The binder, a nanobody, covered a stretch of β-sheet and a neighbouring proline-rich loop on a DUF4279 domain-containing protein from Morganella. The strands displayed aspartates and lysines among tyrosines and other largely nonpolar side chains, while the loop offered a mostly hydrophobic ledge. Every contact and outcome here was inferred from predicted structures, and nothing was measured.

Target sequence: MSKVKVTFAIYGDEFNINNVSEILNLSPSKTRIKGVTPPGGKIPSPTTGWSLSTEYEDSHDVMDQINNLSSTLKRKTSELKKIKKIYDVKYVFMLSIKIEDGKAPGFHLDGELLSFVNEIDAAIDLDMYIL

Starting nanobody: QWQLVESGGGLVQAGGSLRLSCTASGFIFRIFDMGWYRQTAGNEREWVAFIDKYGGTVYADSVKGRFTISRDNAKNTVYLQMNSLKPEDTAVYYCAAYSENFDLFSWGQGTPVTVSS

Predicted starting complex, target first:
Amino acid sequence: MSKVKVTFAIYGDEFNINNVSEILNLSPSKTRIKGVTPPGGKIPSPTTGWSLSTEYEDSHDVMDQINNLSSTLKRKTSELKKIKKIYDVKYVFMLSIKIEDGKAPGFHLDGELLSFVNEIDAAIDLDMYIL
Amino acid sequence: QWQLVESGGGLVQAGGSLRLSCTASGFIFRIFDMGWYRQTAGNEREWVAFIDKYGGTVYADSVKGRFTISRDNAKNTVYLQMNSLKPEDTAVYYCAAYSENFDLFSWGQGTPVTVSS
């Protein structure tokens, strides 16, 4: 069965990650600071980042993971727009899929989701690992 | 099968330039972070330059200002432009691909660079 993880990420050159958490009133899953080597790592991060992620889960439908994150993030639309006015950052939804035994999950990006993604000027990345 | 193939190495005089290329096949290049490493005889591989999938770059202090990493996702290729080469830059240069969290996914086979004084 395929495993699916969805990550919403805010990234840029320099911005205050604690201020992002305060504005959104959300605790991030991971953060990184440009030029700082993460704990246990060997390479300084090339960008500053703030992300909220699911775990990898067995899934037949990527939308289960997307909807989990997007329901929370839709309630923060004004805050997300405010952050882009304060900082030069980009937003991305990363759909990470590990495909096992040729059994890819389905997904359907409906108009409501696409409207939200466009409203906050985000991208969607589809990262497929065919095993 | 998954492959990274380096090219562009060779012999060059100190002060000269070389451009290394690393072409990926068998996987979706744009979703991977890419890096260059180098190794001299008797030493561990050392990190040289790194480019994330979004185009952010970072360099080791020893090459900063002289080397530039770039990528062309349409060609599945990462480049290392090496200017103002020094004899200390002599090494075998390796391309690396990383999955999420900087987990090494694959190495190339290496391309030797020799900088003569």
């Amino acid at each position: 069965m395929s495993k699916v993880k969805v990550t919403f990420a805010i990234y840029g050159d320099e911005f205050n990650i604690n201020n992002v958490s305060e504005i959104l009133n959300l605790s991030p899953s991971k953060t990184r600071i440009k030029g700082v080597t993460p704990p246990g790592g060997k390479i300084p991060s090339p960008t500053t980042g703030w992300s909220l992620s699911t775990e990898y889960e067995d899934s037949h439908d990527v939308m289960d993971q997307i909807n989990n994150l997007s329901s929370t993030l839709k309630r923060k639309t004004s805050e997300l727009k405010k952050i882009k006015k304060i900082y030069d950052v980009k937003y991305v939804f990363m759909l990470s899929i590990k495909i096992e035994d040729g059994k890819a999950p389905g997904f359907h990006l409906d108009g409501e989701l696409l409207s939200f993604v466009n409203e906050i000027d985000a991208a969607i990345d589809l990262d497929m690992y065919i095993l | 099968q998954w492959q990274l193939v380096e090219s562009g190495g060779g012999l060059v005089q100190a002060g000269g330039s070389l451009r290394l290329s690393c072409t990926a096949s068998g996987f979706i290049f744009r979703i991977f972070d890419m890096g260059w490493y180098r190794q001299t005889a008797g030493n561990e591989r050392e990190w040289v330059a790194f480019i994330d999938k979004y185009g952010g770059t970072v360099y080791a202090d020893s090459v900063k200002g002289r080397f530039t990493i770039s990528r062309d996702n349409a060609k599945n290729t990462v480049y290392l432009q090496m200017n103002s080469l020094k004899p200390e830059d002599t090494a075998v240069y390796y391309c690396a691909a990383y999955s999420e969290n900087f987990d090494l996914f694959s190495w190339g086979q290496g391309t030797p660079v020799t900088v003569s004084s």

Residues were numbered sequentially along each chain, not by an antibody scheme. Each trial was made on, and compared with, the best design so far, called the template.

## Trial 1: D52Y

With D52Y in CDR2, predicted affinity was far lower. The binder's Asp52 had rested against Pro46 in the target loop, whereas the tyrosine variant could not be placed reliably on the target. The ring may have been too large for this spot, and the starting design remained the template.

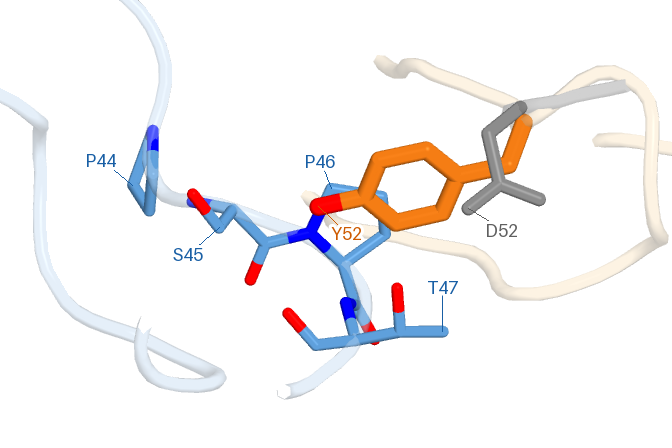
D52Y near target Pro44, Ser45, Pro46 and Thr47, with the variant laid onto the earlier pose (old side chain gray, new one orange, target residues blue). Dashes in these pictures mark polar contacts in a single prediction; the text follows the consensus of the predictions, so the two can differ.

## Trial 2: I28T

I28T in CDR1 made the modelled interaction much stronger. The isoleucine had leaned on target Met128, while threonine found no stable partner. The gains appeared in CDR3: binder Asn101 exchanged its hydrogen bond to target Lys30 for bonds to Lys5 and Tyr56, and binder Phe102 reached target Lys98. Meanwhile, binder Glu100 let go of target Lys5, and binder Ile31 left target Tyr129. The benefit was probably indirect, through the seating of the loops. Thr28 entered the template.

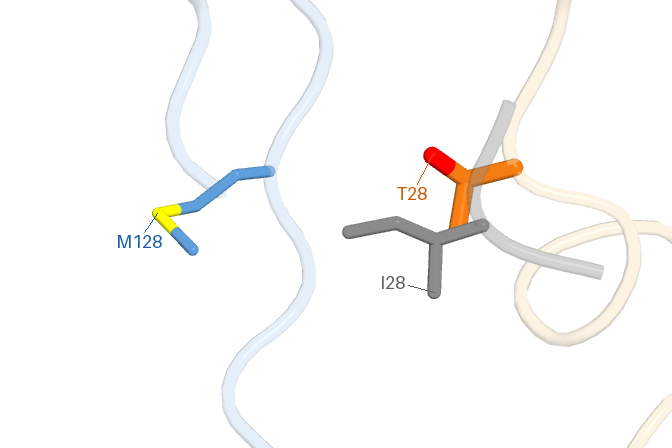
I28T beside target Met128.

## Trial 3: G56L

The CDR2 mutation G56L gave a far weaker modelled interaction. Glycine had only grazed target Pro46 and Thr47; leucine lay against target Tyr11 and Lys90, with the nanobody docked differently. The original arrangement probably had no room for a bulky side chain here.

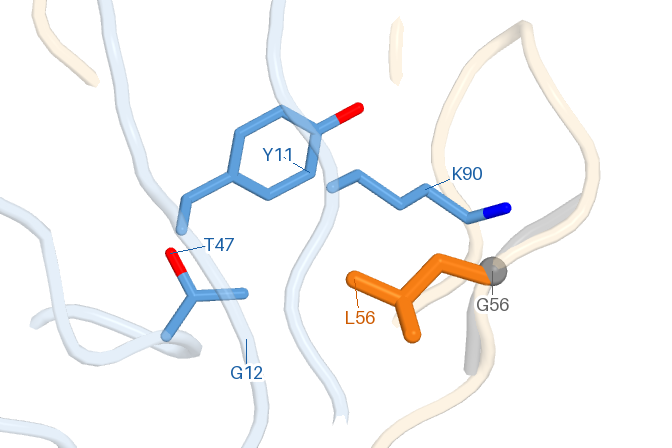
G56L with target Tyr11, Gly12, Thr47 and Lys90, the old binder laid onto the new pose.

## Trial 4: F50I, T57Q, F102W

Combining F50I and T57Q in CDR2 with F102W in CDR3 left predicted affinity about the same. Binder Ile50 still covered target Ile43 and Pro46, and position 57 stayed peripheral. Binder Phe102 had spanned target Ser96 to Lys98 and Asp127 to Tyr129, but tryptophan kept only Tyr129. Binder Lys53 also lost its salt bridge to target Asp127. The contacts did not explain why these losses cost so little, and the template was retained.

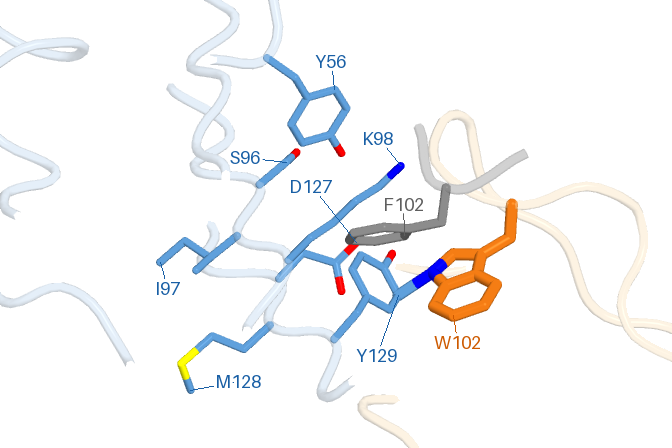
F102W among target Tyr56, Ser96 to Lys98 and Asp127 to Tyr129.

## Trial 5: V58F, E100L, L104Y

V58F in CDR2, together with E100L and L104Y in CDR3, lowered predicted affinity. In a different docking arrangement, binder Phe58 met target Gly12, Asp13 and Thr47 instead of Pro44 and Pro46. Binder Leu100, unable to keep the glutamate's salt bridge to target Lys30, lay against Met94, Asp125 and Asp127. Position 104 stayed on target Tyr129. No single mutation could be blamed.

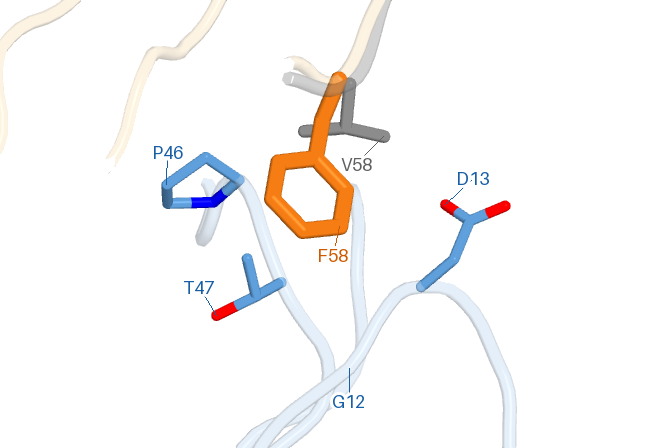
V58F with target Gly12, Asp13, Pro46 and Thr47, the old binder superposed on the new pose.

## Trial 6: V58Q

After V58Q, the modelled interaction became much weaker. Glutamine kept contact with target Pro46 and hydrogen-bonded to the backbone of Ser45, but gave up the valine's contact with Pro44. Farther away, binder Phe102 left target Met128. A compact nonpolar side chain apparently suited the proline rings better than a flexible amide, even one that found a hydrogen bond.

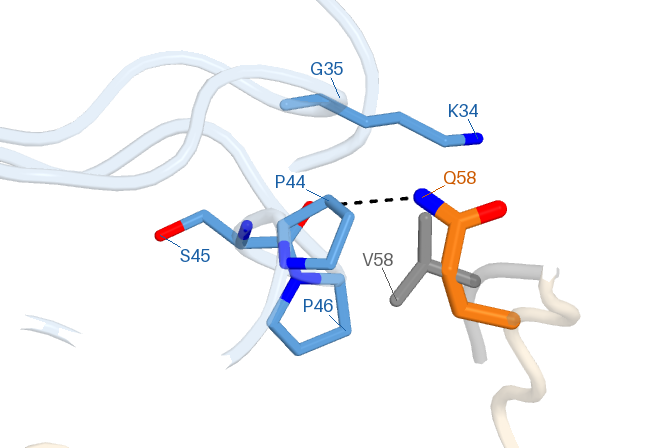
V58Q near target Lys34, Gly35, Pro44, Ser45 and Pro46.

## Trial 7: E100I

E100I in CDR3 sharply lowered predicted affinity. The salt bridge to target Lys30 disappeared, and isoleucine merely brushed target Asp127. As the nanobody shifted, its Asn101 lost the hydrogen bonds to target Lys5 and Tyr56. This suggested that the glutamate helped hold CDR3 against a basic part of the sheet.

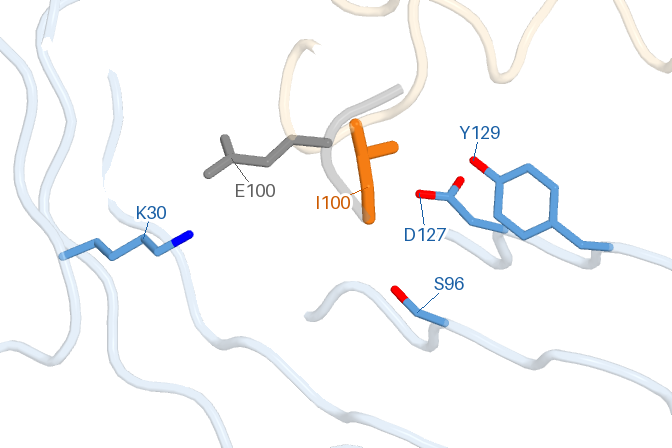
E100I with target Lys30, Ser96, Asp127 and Tyr129.

## Trial 8: F102N

The mutation F102N weakened the modelled interaction. Where the phenyl ring had lain across the target strands, the small polar asparagine made no lasting contact. The binder shifted, its Glu100 and Asn101 found other lysine partners, and its Leu104 left target Tyr129. A broad hydrophobic side chain seemed useful here, consistent with the earlier tolerance of tryptophan.

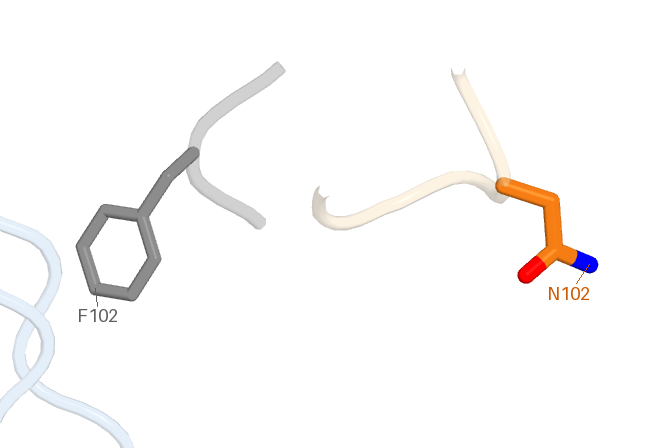
F102N with the old binder laid onto the new pose and no target residue close enough to draw.

## Trial 9: Y54F, G56S, T57W

When Y54F, G56S and T57W were combined in CDR2, predicted affinity was lower. Without the hydroxyl, binder Phe54 lost the hydrogen bond to target Asp125, although its ring lay against Tyr11 and Val92. Binder Ser56 contacted target Pro46, which Trp57 hardly reached. The pose also moved, loosening CDR3 contacts. The missing hydroxyl and crowding at position 56 were both plausible causes, and the trial did not separate them.

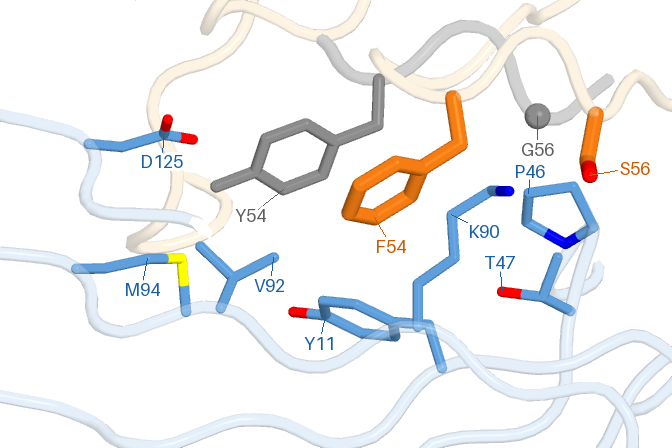
Y54F and G56S near target Tyr11, Pro46, Thr47, Val92 and Asp125.

## Trial 10: T28I, E100D, N101P

The reversion T28I, made with E100D and N101P, left the modelled interaction far weaker. Binder Ile28 found no stable partner. The shorter Asp100 kept the charge but lost the bridge to target Lys30, hinting that reach mattered. Proline, with neither a side-chain amide nor a backbone NH, made none of the asparagine's bonds to target Lys5 and Tyr56. The nanobody shifted, and any of these mutations could have contributed.

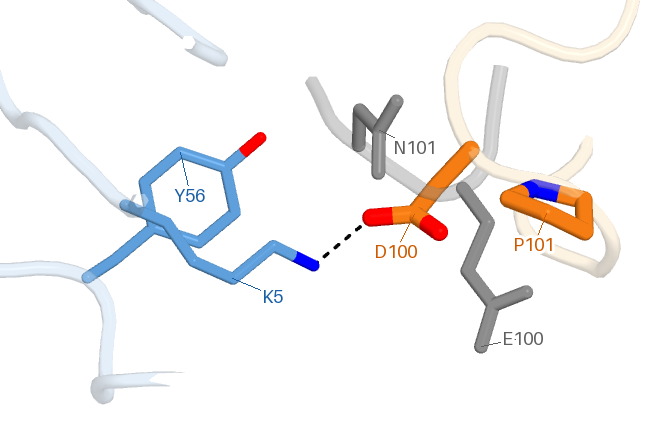
N101P and E100D with target Lys5 and Tyr56, the old binder laid onto the new pose.

## Trial 11: T28F, E100Y, F102Y

The aromatic mutations T28F, E100Y and F102Y together reduced predicted affinity. Binder position 28 remained unengaged, and Tyr100 gave up the salt bridge to target Lys30. Binder Tyr102 left the phenylalanine's site and only skimmed target Arg32 and Pro46. Its hydroxyl may have been hard to bury, although losing the glutamate could equally have displaced the loop.

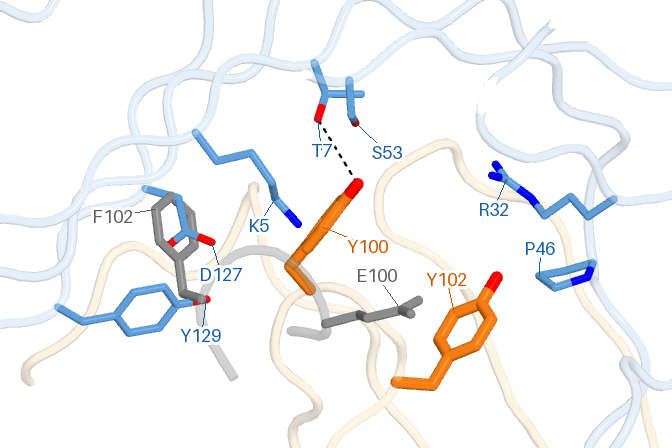
F102Y and E100Y with target Thr7, Arg32, Pro46, Asp127 and Tyr129, the old binder superposed on the new pose.

## Trial 12: R30K

With R30K in CDR1, the modelled interaction got much weaker. The binder's arginine had formed salt bridges with target Asp125 and Asp127; lysine held neither. The pose shifted, and CDR3 lost contacts with target Lys5, Tyr56 and Lys98. Charge alone seemed insufficient, probably because a broad guanidinium can span neighbouring carboxylates more readily than an amino group.

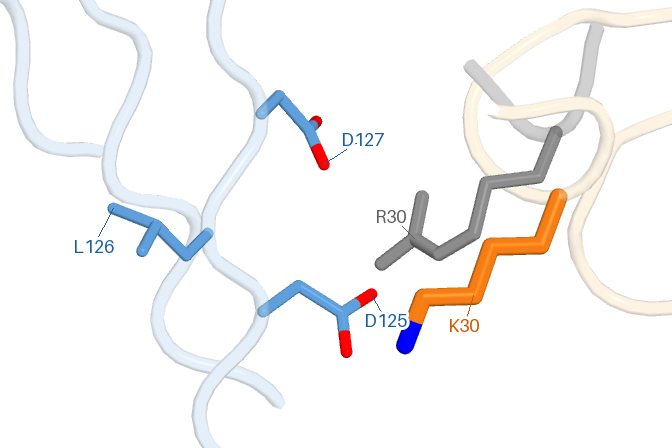
R30K beside target Asp125, Leu126 and Asp127.

## Trial 13: I31L

I31L in CDR1 raised predicted affinity. Isoleucine had touched target Asp127, and leucine extended that contact to Asp125. Moving the branch farther from the backbone may have improved the fit along this strand. The gain came even though binder Lys53 lost its bridge to target Asp127 and binder Asn101 its bond to target Lys5. Leu31 was carried forward.

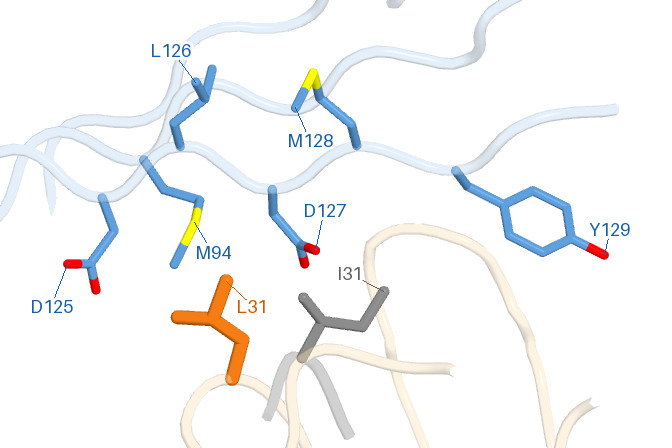
I31L with target Met94 and Asp125 to Tyr129.

## Trial 14: K53R

K53R in CDR2 made no appreciable difference to the modelled interaction. Like lysine in this template, arginine only grazed target Met94 and formed no salt bridge. The mutation was not kept.

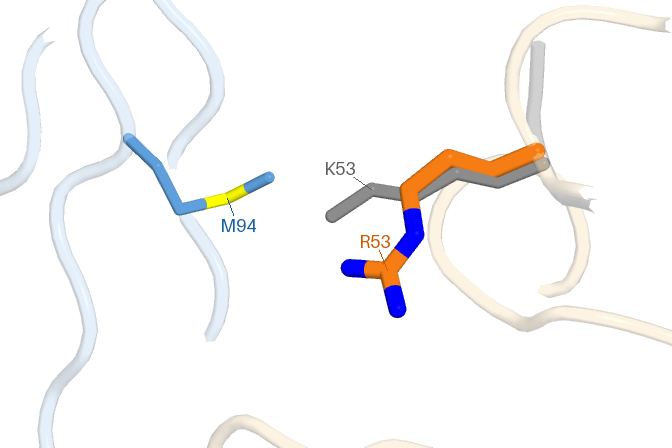
K53R beside target Met94.

## Trial 15: N101Q

After N101Q in CDR3, predicted affinity was essentially unchanged. Glutamine preserved the backbone hydrogen bond with target Tyr56 but lost the asparagine's hold on Ser96. Along the target loop, binder Asp33 replaced Trp47 against Ile43, binder Phe50 moved from Pro46 to Pro44, and binder Thr57 gained a backbone bond with Lys34. These exchanges apparently balanced, and the template stayed as it was.

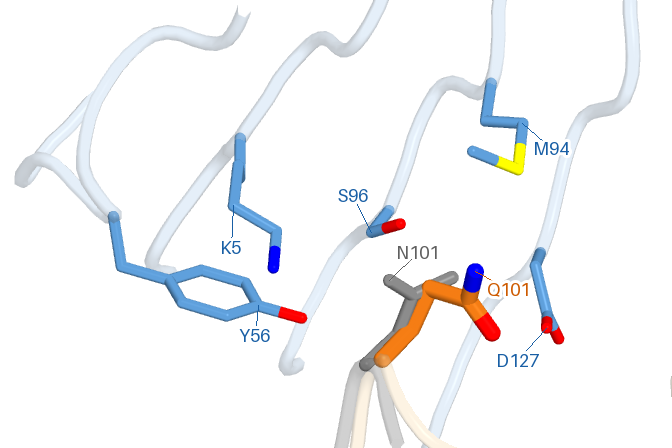
N101Q among target Lys5, Tyr56, Met94, Ser96 and Asp127.

## Trial 16: K53R, S99N, N101Q

Together, K53R, S99N and N101Q strengthened the modelled interaction. Binder Arg53 now formed salt bridges with target Asp125 and Asp127, while binder Arg30 released Asp125. In CDR3, Asn99 hydrogen-bonded to target Asp127, which serine had scarcely reached, and Gln101 bonded to target Lys5, Ser96 and Tyr56.

Because K53R and N101Q had each been neutral alone, Asn99 may have helped them engage. However, S99N was never tested by itself, so the credit belonged to the combination, which became the template.

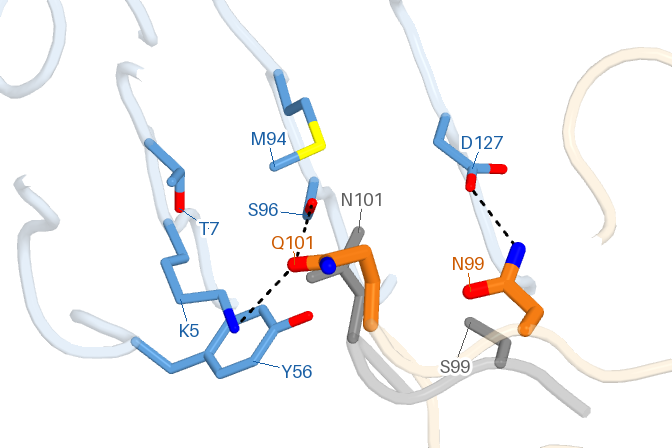
N101Q and S99N with target Lys5, Thr7, Tyr56, Met94, Ser96 and Asp127.

## Trial 17: Y54N, Y98F, D103A

Y54N in CDR2, with Y98F and D103A in CDR3, gave far lower predicted affinity. Binder Tyr54 had covered target Tyr11 and Val92 and bonded to Asp125. Binder Tyr98 had hydrogen-bonded to the backbone of target Lys42, whose charge paired with binder Asp103. The mutations removed the groups suited to these contacts, but the variant had no reliable docking arrangement, so their individual effects remained unknown.

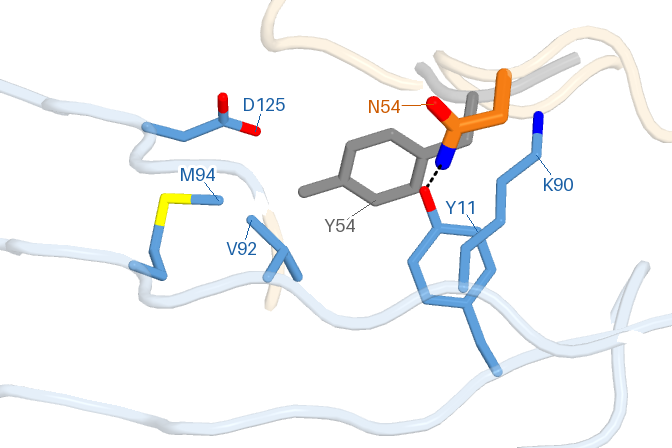
Y54N near target Tyr11, Lys90, Val92, Met94 and Asp125.

## Trial 18: D33S

D33S in CDR1 left the modelled interaction about as strong as before. Aspartate had rested against target Ile43, which serine only brushed. That contact, between a charged side chain and a hydrocarbon, probably contributed little. The template kept Asp33.

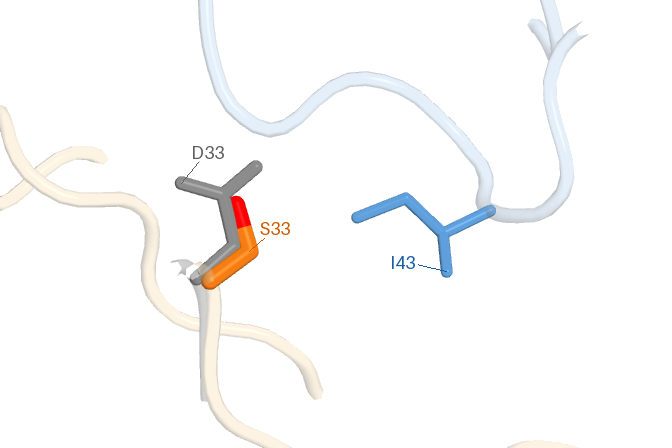
D33S beside target Ile43.

The best design overall came from trial 16 and carried I28T, I31L, K53R, S99N and N101Q. Its predicted affinity was far higher than that of the starting nanobody, and its interface was modelled with confidence.

Final nanobody: QWQLVESGGGLVQAGGSLRLSCTASGFTFRLFDMGWYRQTAGNEREWVAFIDRYGGTVYADSVKGRFTISRDNAKNTVYLQMNSLKPEDTAVYYCAAYNEQFDLFSWGQGTPVTVSS

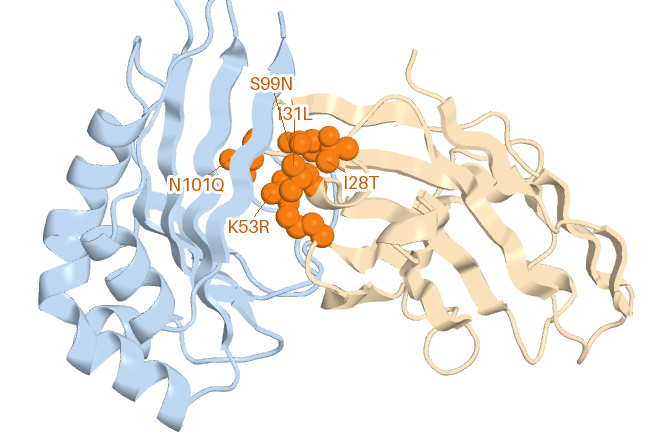
The whole final complex, with the target pale blue, the binder pale orange and side chains that differ from the start as orange spheres.

At target Asp125 and Asp127, the predictions favored arginine and hydrogen-bond donors, supplied by binder Arg53, Tyr54 and Asn99, with Leu31 alongside. Arginine was also preferred to lysine at binder position 30, though it was not among the final contacts. Across the sheet, they favored binder Glu100 for target Lys30 and Arg32, an amide at 101 for target Lys5, Tyr56 and Ser96, and a hydrophobic ring at 102 near target Tyr129.

On the target loop, the preferred design placed nonpolar binder residues Trp47, Phe50 and Val58 over Ile43, Pro44 and Pro46, and held target Lys42 with Tyr98 and Asp103. Threonine was favored at binder position 28 despite making no stable contact. The predictions argued against bulk at binder positions 52 and 56, a polar replacement for Val58, a small polar residue at 102, and loss of the glutamate at 100.